# Fitting a minibinder to an arginine-rich loop

The surface this binder covers is mostly loop, with exposed arginines set among methionine, tryptophan and valine. It belongs to 5-formyltetrahydrofolate cyclo-ligase from Alicyclobacillus, and the design facing it is a 63-residue minibinder. All structures and changes in binding here come from computation, not experiment.

Target: MRKKFIDIRGQLDESARRHKGEQLSTALTEYLLGLSISSGVIALYRAFRSEVDIWSCTSRLFDVGWRVVVPITDTPAKQLRFAEVTPQTMWRRGVLGISEPAVEADEIGRFPYIDAGEISAFCVPGVAFTETGLRLGYGGGYYDRLFAQPKVTGRRIGIALECQVTEKLPGETHDIRMNDLATEAGVRPCR

Starting binder: MKKPVELDFDGEIETYLIKSVEVDEESDEITVFYVEGSDGSNYVLFASEVGSNVEKLKEVANA

A model of the two together, with the target as the first chain:
């Protein structure tokens, strides 16, 4: 199932994916800025492979004084940690395409880790989503474990192209669902 | 001095601007590239970690 949706997304022309990502990011930025949160801490992600690139959201968020965090995989603990980033953050990127804050290059400042309970909204990548907010992840269960924590109450926004939205995914009634979907068609609440 | 270069990270081709480099004293090889991505993000790219991109980076940095 994951391979099917990764293949569908990956078969889009790179130019078309970039254009759709720009449309999504514009709508997402306006949606985030319209949220009734005072000095919000917003979790974004750096796109990996054919994931939608939403990083252009940050320019406006930083301008209005919002704090941005990014997920860091803590593989031994099987958890996500969230590192705060700024326009001055130095990023490290290797041949596999993963972008992470660079510890060796943070002479401008170190990013602090932020408790997940303080995050007001999460932009959540995935392989596929339903209109009802079910998410098919990459198999590690990191976001599922994150959102299972009672203290983690921030708004959950699934980030996907329309081709990743499907009628059905495996899910149980008590699974934590997304609140919204953000696609190139705009941001809409999950049913 | 910002010099443009196209880099390929796992099939995603983007333009970066080389801002500066670090050179190893003993080998005279460039070991680190400080670049700006198209979204304005600042990157530190280690020559040993960027695969075949290193050749383009060195070529443009030395131009």
């Amino acid at each position: 199932m994951r391979k099917k949706f990764i293949d569908i997304r990956g078969q889009l022309d790179e130019s078309a994916r970039r254009h759709k990502g720009e449309q999504l990011s514009t709508a997402l930025t306006e949606y985030l800025l319209g949220l009734s949160i005072s000095s919000g801490v917003i979790a974004l992600y750096r796109a990996f492979r054919s994931e939608v690139d939403i990083w252009s959201c940050t320019s406006r968020l930083f301008d209005v004084g919002w704090r941005v965090v990014v997920p860091i995989t803590d593989t031994p603990a099987k958890q996500l940690r969230f590192a705060e980033v700024t326009p001055q953050t130095m990023w490290r990127r290797g041949v596999l395409g993963i972008s992470e804050p660079a510890v060796e290059a943070d002479e401008i400042g170190r990013f602090p880790y932020i408790d997940a309970g303080e995050i007001s909204a999460f932009c959540v990548p995935g392989v596929a989503f339903t209109e009802t907010g079910l998410r098919l992840g990459y198999g590690g269960g990191y976001y599922d474990r994150l959102f299972a924590q009672p203290k983690v109450t921030g708004r959950r926004i699934g980030i996907a192209l329309e081709c990743q939205v499907t009628e059905k995914l495996p899910g149980e009634t008590h699974d934590i669902r997304m609140n919204d979907l953000a696609t190139e068609a705009g941001v809409r609440p999950c049913r | 001095m910002k010099k443009p270069v196209e880099l390929d990270f796992d099939g995603e081709i983007e333009t970066y601007l080389i801002k500066s480099v670090e050179v190893d004293e003993e080998s005279d090889e460039i070991t680190v590239f400080y670049v700006e991505g198209s979204d304005g993000s600042n990157y530190v790219l280690f020559a040993s970690e960027v695969g075949s991109n290193v050749e383009k980076l060195k070529e443009v940095a030395n131009a």

The binder's fourth strand runs along the target's Met90–Arg93 stretch, pairing backbone to backbone with Trp91. Nearby binder carboxylates meet the target's Arg17, Arg46, Arg49 and Arg92. Each variant is built from, and compared with, the current lead, initially the starting binder.

## Glu12Phe, Tyr34Arg, Tyr43His and Glu49Ser

Problem: Would you expect these mutations to destabilise the binder–target complex?

Solution: Yes, the complex is likely much less stable, and no reliable pose emerges. In the lead, binder Glu12 and Glu49 form salt bridges with target Arg17 and Arg92, while the tyrosines rest against target Met90, Trp91 and Arg93. Trading acids for neutral residues and adding arginine plausibly suits this positive surface poorly.

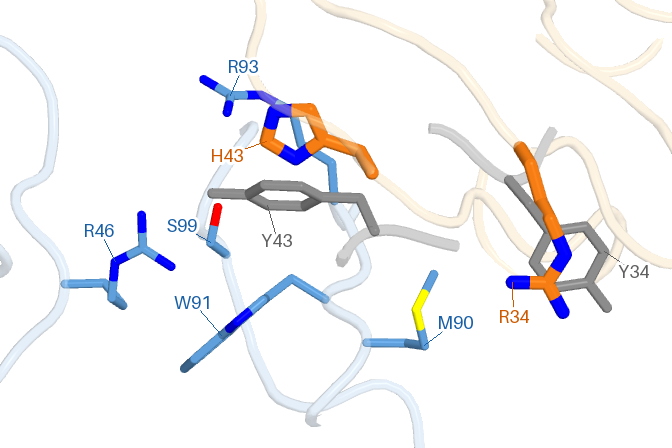
Tyr43His and Tyr34Arg with target Arg46, Met90, Trp91 and Arg93, showing old side chains in gray, new ones in orange and target residues in blue. These views use one predicted model apiece and draw its polar contacts as dashes; only those that persist from model to model count as bonds in the text.

## Glu12Arg, Tyr16Leu and Phe46Trp

Problem: How would you characterise this trio's effect on binding?

Solution: Unfavourable: predicted binding suffers. Binder Arg12 hydrogen-bonds to the backbone of target Arg49 and Glu51, but gives up the Arg17 salt bridge. Leu16 cannot make tyrosine's hydrogen bond to target Arg93, while Trp46 still lies against target Arg92. The polar losses may outweigh the gains.

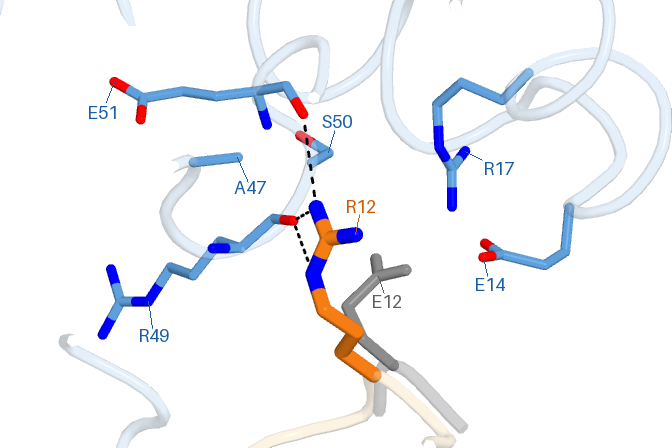
Glu12Arg with target Glu14, Arg17, Arg49 and Glu51.

## Phe9Tyr, Tyr16Lys and Leu45Lys

Problem: Does this variant hold onto the target as well as before?

Solution: No, it is predicted to hold on far less well, with no trustworthy placement. All three original side chains touch target Arg93. Lysines there would crowd positive charge around the arginine, a plausible but unisolated cause.

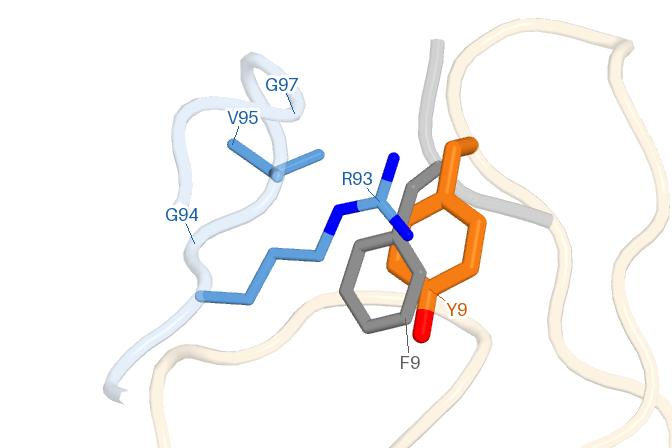
Phe9Tyr, with the variant overlaid on the earlier design's pose, beside target Arg93, Gly94, Val95 and Gly97.

## Lys2Asp and Val35Ala

Problem: Assess whether this pair damages binding.

Solution: It doesn't; predicted binding improves, and both mutations enter the current lead. Neither position, in an early loop and the third strand respectively, makes lasting target contact before or after. Binder Leu45 even loosens against target Arg93. The contacts don't explain the gain, though a more negative binder may suit this surface.

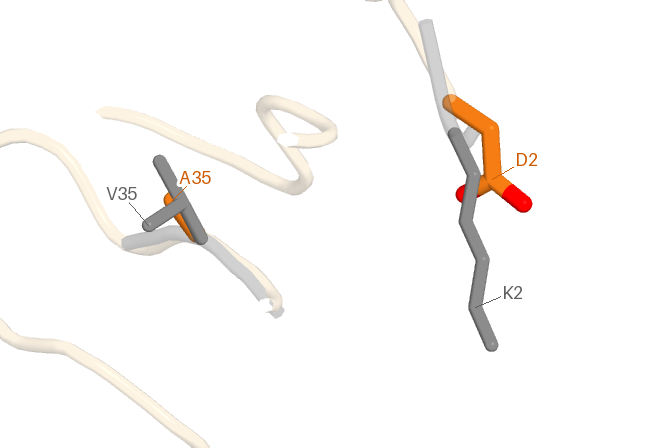
Lys2Asp and Val35Ala, with no target residue near enough to draw.

## Tyr16Asn, Val44Leu, Leu45Val and Phe46Tyr

Problem: Tell me whether these mutations affect how the binder binds.

Solution: They seem to: modelled binding weakens. The shorter Asn16 loses the hydrogen bond to target Arg93, Val45 loses a marginal touch on it, and Tyr46 leaves target Arg92. Leu44 preserves valine's packing with target Met90 and backbone pairing with Trp91. Thinner coverage of the arginines may be responsible.

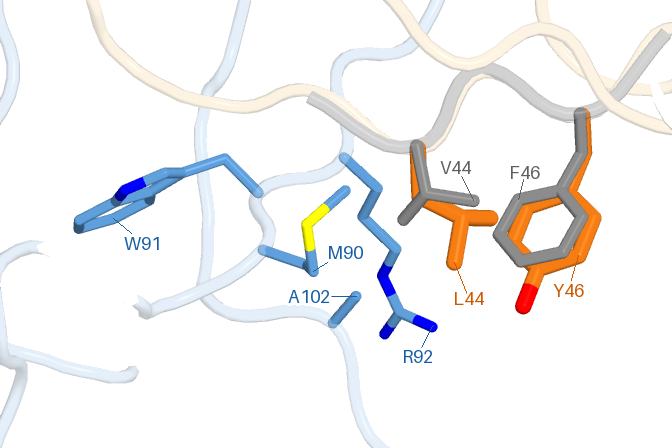
Val44Leu and Phe46Tyr with target Met90, Trp91 and Arg92.

## Asp39Glu, Ser41Arg and Tyr43Phe

Problem: Would you expect these mutations to destabilise the complex?

Solution: Yes, likely by a large margin. The original trio holds target Arg46, through a salt bridge from Asp39 and hydrogen bonds from the Ser41 and Tyr43 hydroxyls. All of these disappear. Glu39 and Arg41 lean on target Trp55 instead, and Phe43 keeps its ring contacts. Packing apparently cannot replace the polar network.

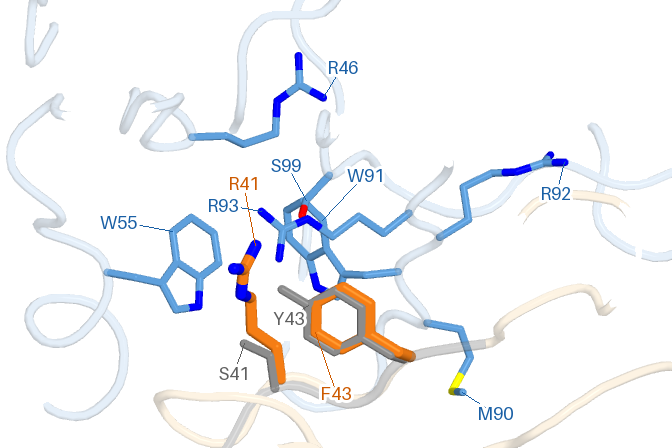
Tyr43Phe and Ser41Arg with target Arg46, Trp55, Trp91 and Arg93.

## Leu17Thr, Ser27Thr, Phe46Tyr and Ala63Ser

Problem: Characterise the effect of these mutations on binding.

Solution: Favourable: computed binding improves, and all four join the current lead. Only binder position 46 is in steady contact, with tyrosine lying against target Arg92 as phenylalanine did. The contacts leave the gain unexplained. Phe46Tyr also appeared in an earlier losing variant, so it cannot simply take the credit.

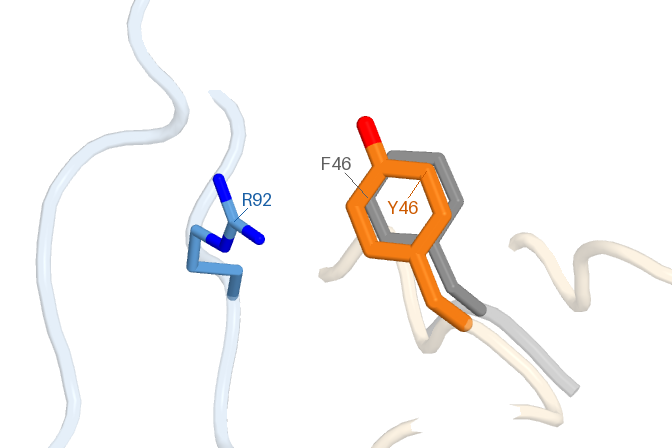
Phe46Tyr with target Arg92.

## Tyr16His and Glu49Ile

Problem: Does this variant hold on as well as the current lead?

Solution: No, its predicted grip is far weaker. Binder His16 only grazes target Arg93, where tyrosine made a hydrogen bond. Ile49 keeps the backbone bond to target Val95 and touches Arg92, but has no charge for a salt bridge. Extra packing from binder Phe9 seems insufficient compensation.

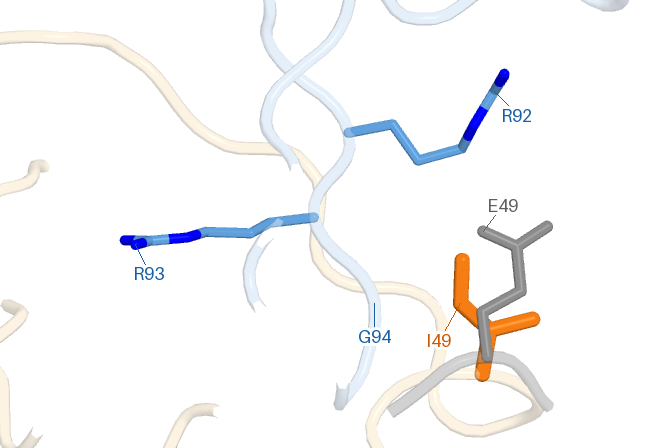
Glu49Ile with target Arg92, Arg93 and Gly94.

## Tyr43Ile and Glu49Leu

Problem: Assess whether these mutations damage binding.

Solution: They do; predicted binding suffers badly. Binder Tyr43 covers target Trp91 and Arg93 and hydrogen-bonds to Arg46, whereas branched isoleucine merely brushes the surface. Leu49 retains the backbone bond to target Val95 but loses the Arg92 salt bridge. Hydrophobicity alone appears a poor substitute for a flat ring and a charge.

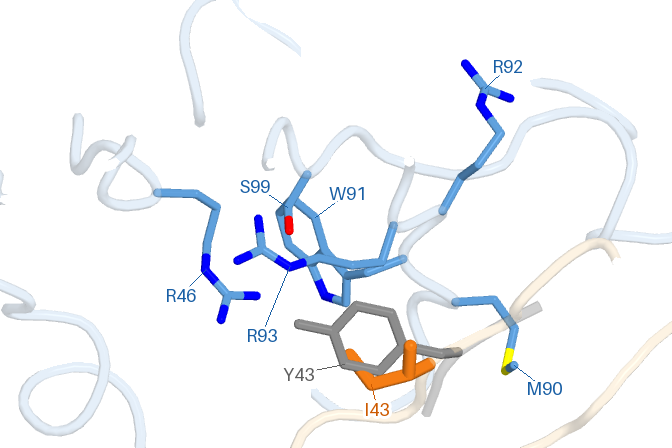
Tyr43Ile with target Arg46, Trp91 and Arg93.

## Gly51Asn and Ser63Ala

Problem: Tell me whether this pair affects binding.

Solution: It seems to: modelled binding weakens sharply. Binder Gly51 skims target Val95, and asparagine adds a hydrogen bond to that residue's backbone. Position 63 returns to alanine, still without steady contact. These contacts don't account for the drop; perhaps the binder loop needs glycine's backbone freedom.

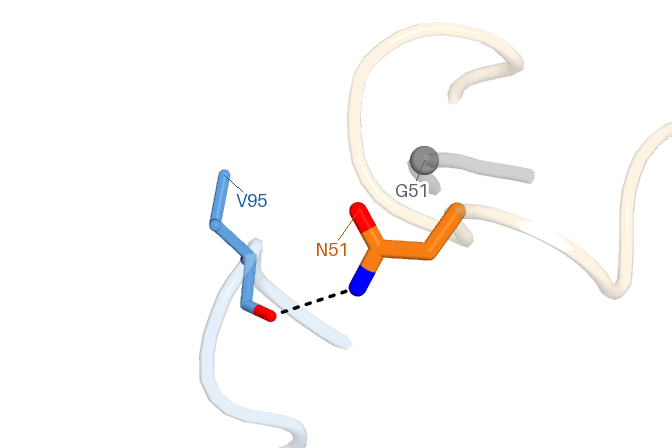
Gly51Asn with target Val95.

## Glu14Asp and Gly51Phe

Problem: Would you expect this pair to destabilise the complex?

Solution: Yes, the complex is likely destabilised. In the current lead, binder Glu14 forms a salt bridge with target Arg93; aspartate, one carbon shorter, apparently cannot reach. Phe51 settles against target Val95, but binder Ser41 and Tyr46 release target Arg46 and Arg92, respectively. Either mutation could contribute.

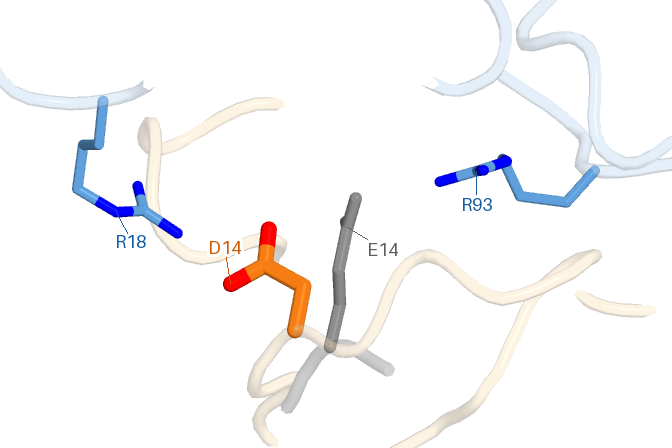
Glu14Asp with target Arg18 and Arg93.

## Phe9Met and Glu14Lys

Problem: How would you characterise this pair's effect on binding?

Solution: Strongly unfavourable: predicted binding suffers greatly. Binder Met9 touches target Arg93 but loses the ring's contact with Gly94. Lys14 reverses the charge and forfeits the Arg93 salt bridge. Binder Asp10 switches from target Arg49 to Arg93, while Tyr16 and Ser41 lose hydrogen bonds, suggesting a disturbance that spreads.

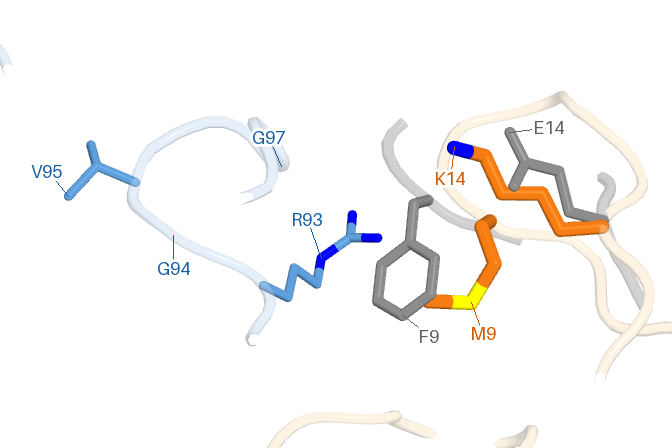
Phe9Met and Glu14Lys with target Arg93, Gly94, Val95 and Gly97.

## Asn42Pro and Tyr43Asn

Problem: Does this variant still hold onto the target as well?

Solution: No, it is expected to hold on far less well. Binder Pro42 keeps the contact with target Met90 and backbone bonding to Trp91, although proline generally suits strands poorly. Asn43 touches only Trp91, abandoning target Arg93 and Arg46, and binder Ser41 also releases Arg46. Losing the large ring is a plausible contributor.

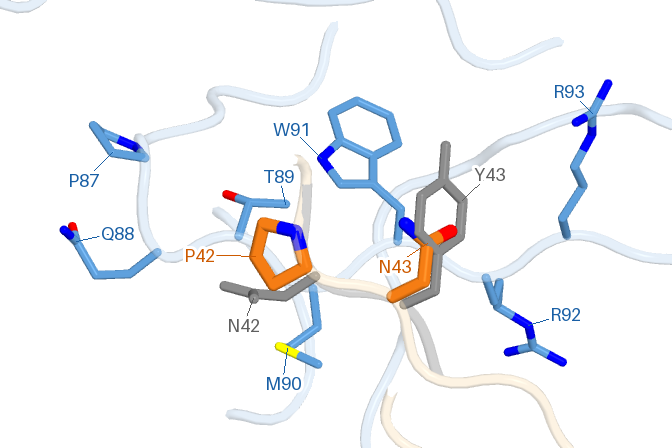
Asn42Pro and Tyr43Asn with target Met90, Trp91 and Arg93.

## Tyr34Phe, Glu49Phe and Val50Phe

Problem: Assess whether these phenylalanines damage binding.

Solution: They do; computed binding suffers severely. Binder Phe34 has only a glancing contact with target Met90, where tyrosine packed. Phe49 loses both the salt bridge to target Arg92 and the backbone bond to Val95. Phe50 meets target Arg93 more fully than valine did, which apparently does not compensate.

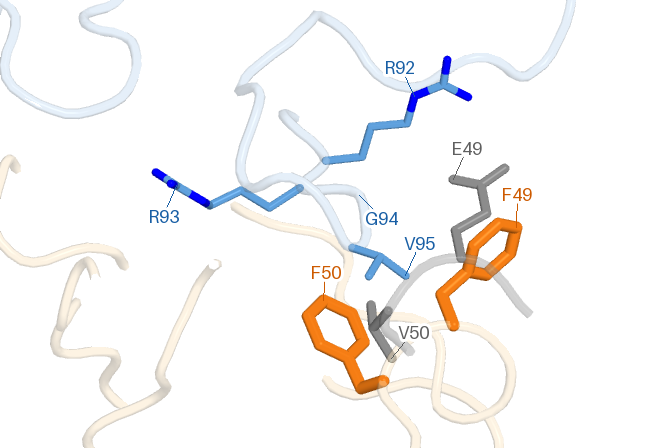
Glu49Phe and Val50Phe with target Arg92, Arg93 and Val95.

## Pro4Glu, Gly37Ala and Ser48Lys

Problem: Tell me whether this trio affects binding.

Solution: It seems to: predicted binding improves, and all three carry forward. None contacts the target steadily, before or after. Binder Tyr43 gains packing against target Arg92 and Ser99, although binder Asp39 sits near the like-charged target Asp53. Replacing proline and glycine in strands might steady the binder's sheet, but no mutation is tested alone.

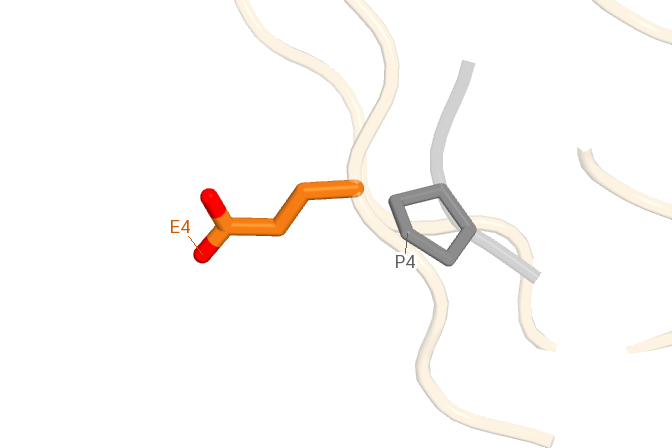
Pro4Glu, with no target residue within drawing range.

## Phe9Trp and Tyr43Glu

Problem: Would you expect these mutations to destabilise the complex?

Solution: Yes, it is likely far less stable. Binder Trp9 extends phenylalanine's footprint to target Val95 and Gly97, and Glu43 gains a salt bridge with target Arg93. However, tyrosine's packing across Arg92, Arg93 and Ser99 disappears, as does its Ser99 hydrogen bond. A matching charge may be worth less here than the ring.

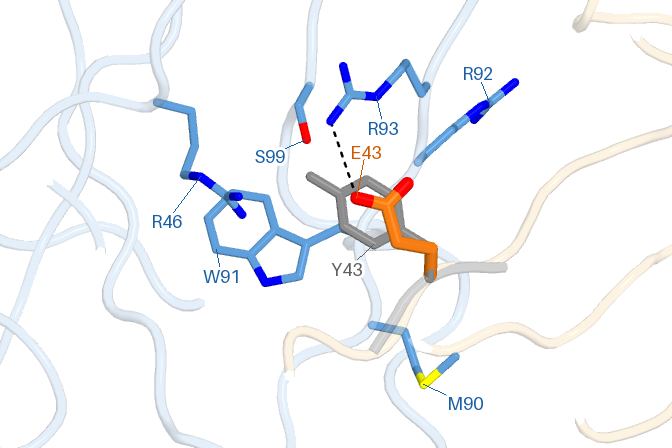
Tyr43Glu with target Trp91, Arg92, Arg93 and Ser99.

## Glu12Lys, Glu14Arg and Val50Asp

Problem: Characterise the effect of these mutations on binding.

Solution: Very unfavourable: predicted binding suffers heavily, and the binder's position becomes uncertain. The binder glutamates had paired with target Arg17 and Arg93, so reversing both charges probably turns attraction into repulsion. Asp50 also puts a charge where valine lightly touched target Arg93 and Val95.

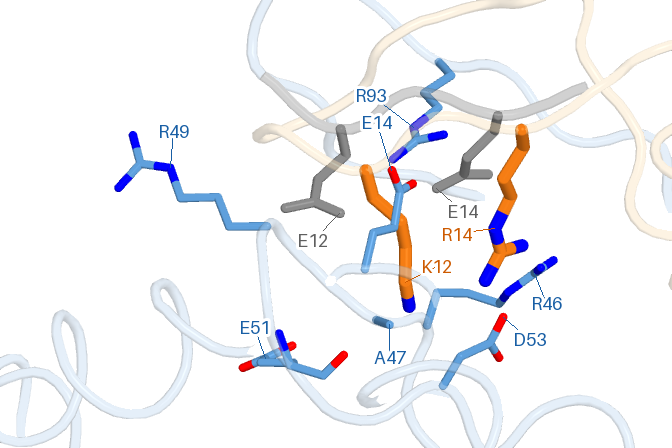
Glu12Lys and Glu14Arg, with the variant overlaid on the earlier design's pose, beside target Glu14, Arg49 and Arg93.

## What this target wants

The best design is the Pro4Glu, Gly37Ala and Ser48Lys variant, which inherits Lys2Asp, Val35Ala, Leu17Thr, Ser27Thr, Phe46Tyr and Ala63Ser. It is predicted to bind far better than the start, with a confidently modelled interface.

Final binder: MDKEVELDFDGEIETYTIKSVEVDEETDEITVFYAEASDGSNYVLYAKEVGSNVEKLKEVANS

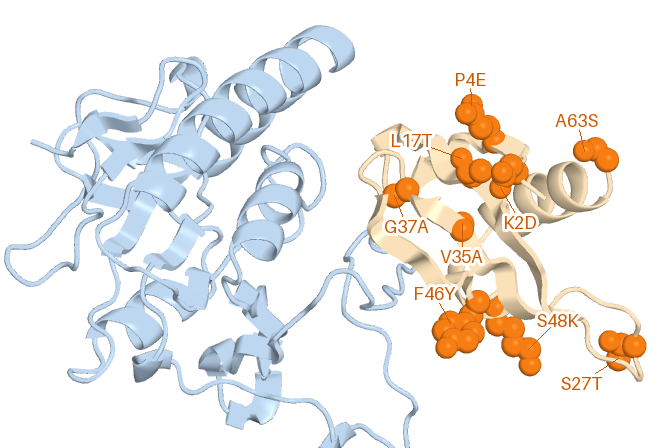
The whole final complex, with the target pale blue, the binder pale orange and side chains differing from the start as orange spheres.

The predictions favour a binder that pairs with the target's loop and meets its arginines with acids and aromatic rings. Binder Asn42 and Val44 supply backbone pairing to target Trp91 and, with Tyr34, cover Met90. Binder Asp10, Glu12, Glu14, Asp39 and Glu49 pair with target Arg49, Arg17, Arg93, Arg46 and Arg92, respectively.

Binder position 43 appears to need tyrosine, spread across target Trp91–Arg93 and hydrogen-bonded to Ser99: every variant replacing it fares far worse. The predictions also favour keeping binder Phe9 and Tyr16 at target Arg93, an aromatic at position 46 against Arg92, a small hydroxyl at 41 for Arg46, and glycine at 51.

They disfavour positive charges facing the arginines, hydrophobic replacements for Glu49, and shorter side chains at 14 or 16. Because mutations always come in groups, these preferences remain inferences. The predicted gains come from variants that preserve the contacting chemistry and mostly change positions away from the interface.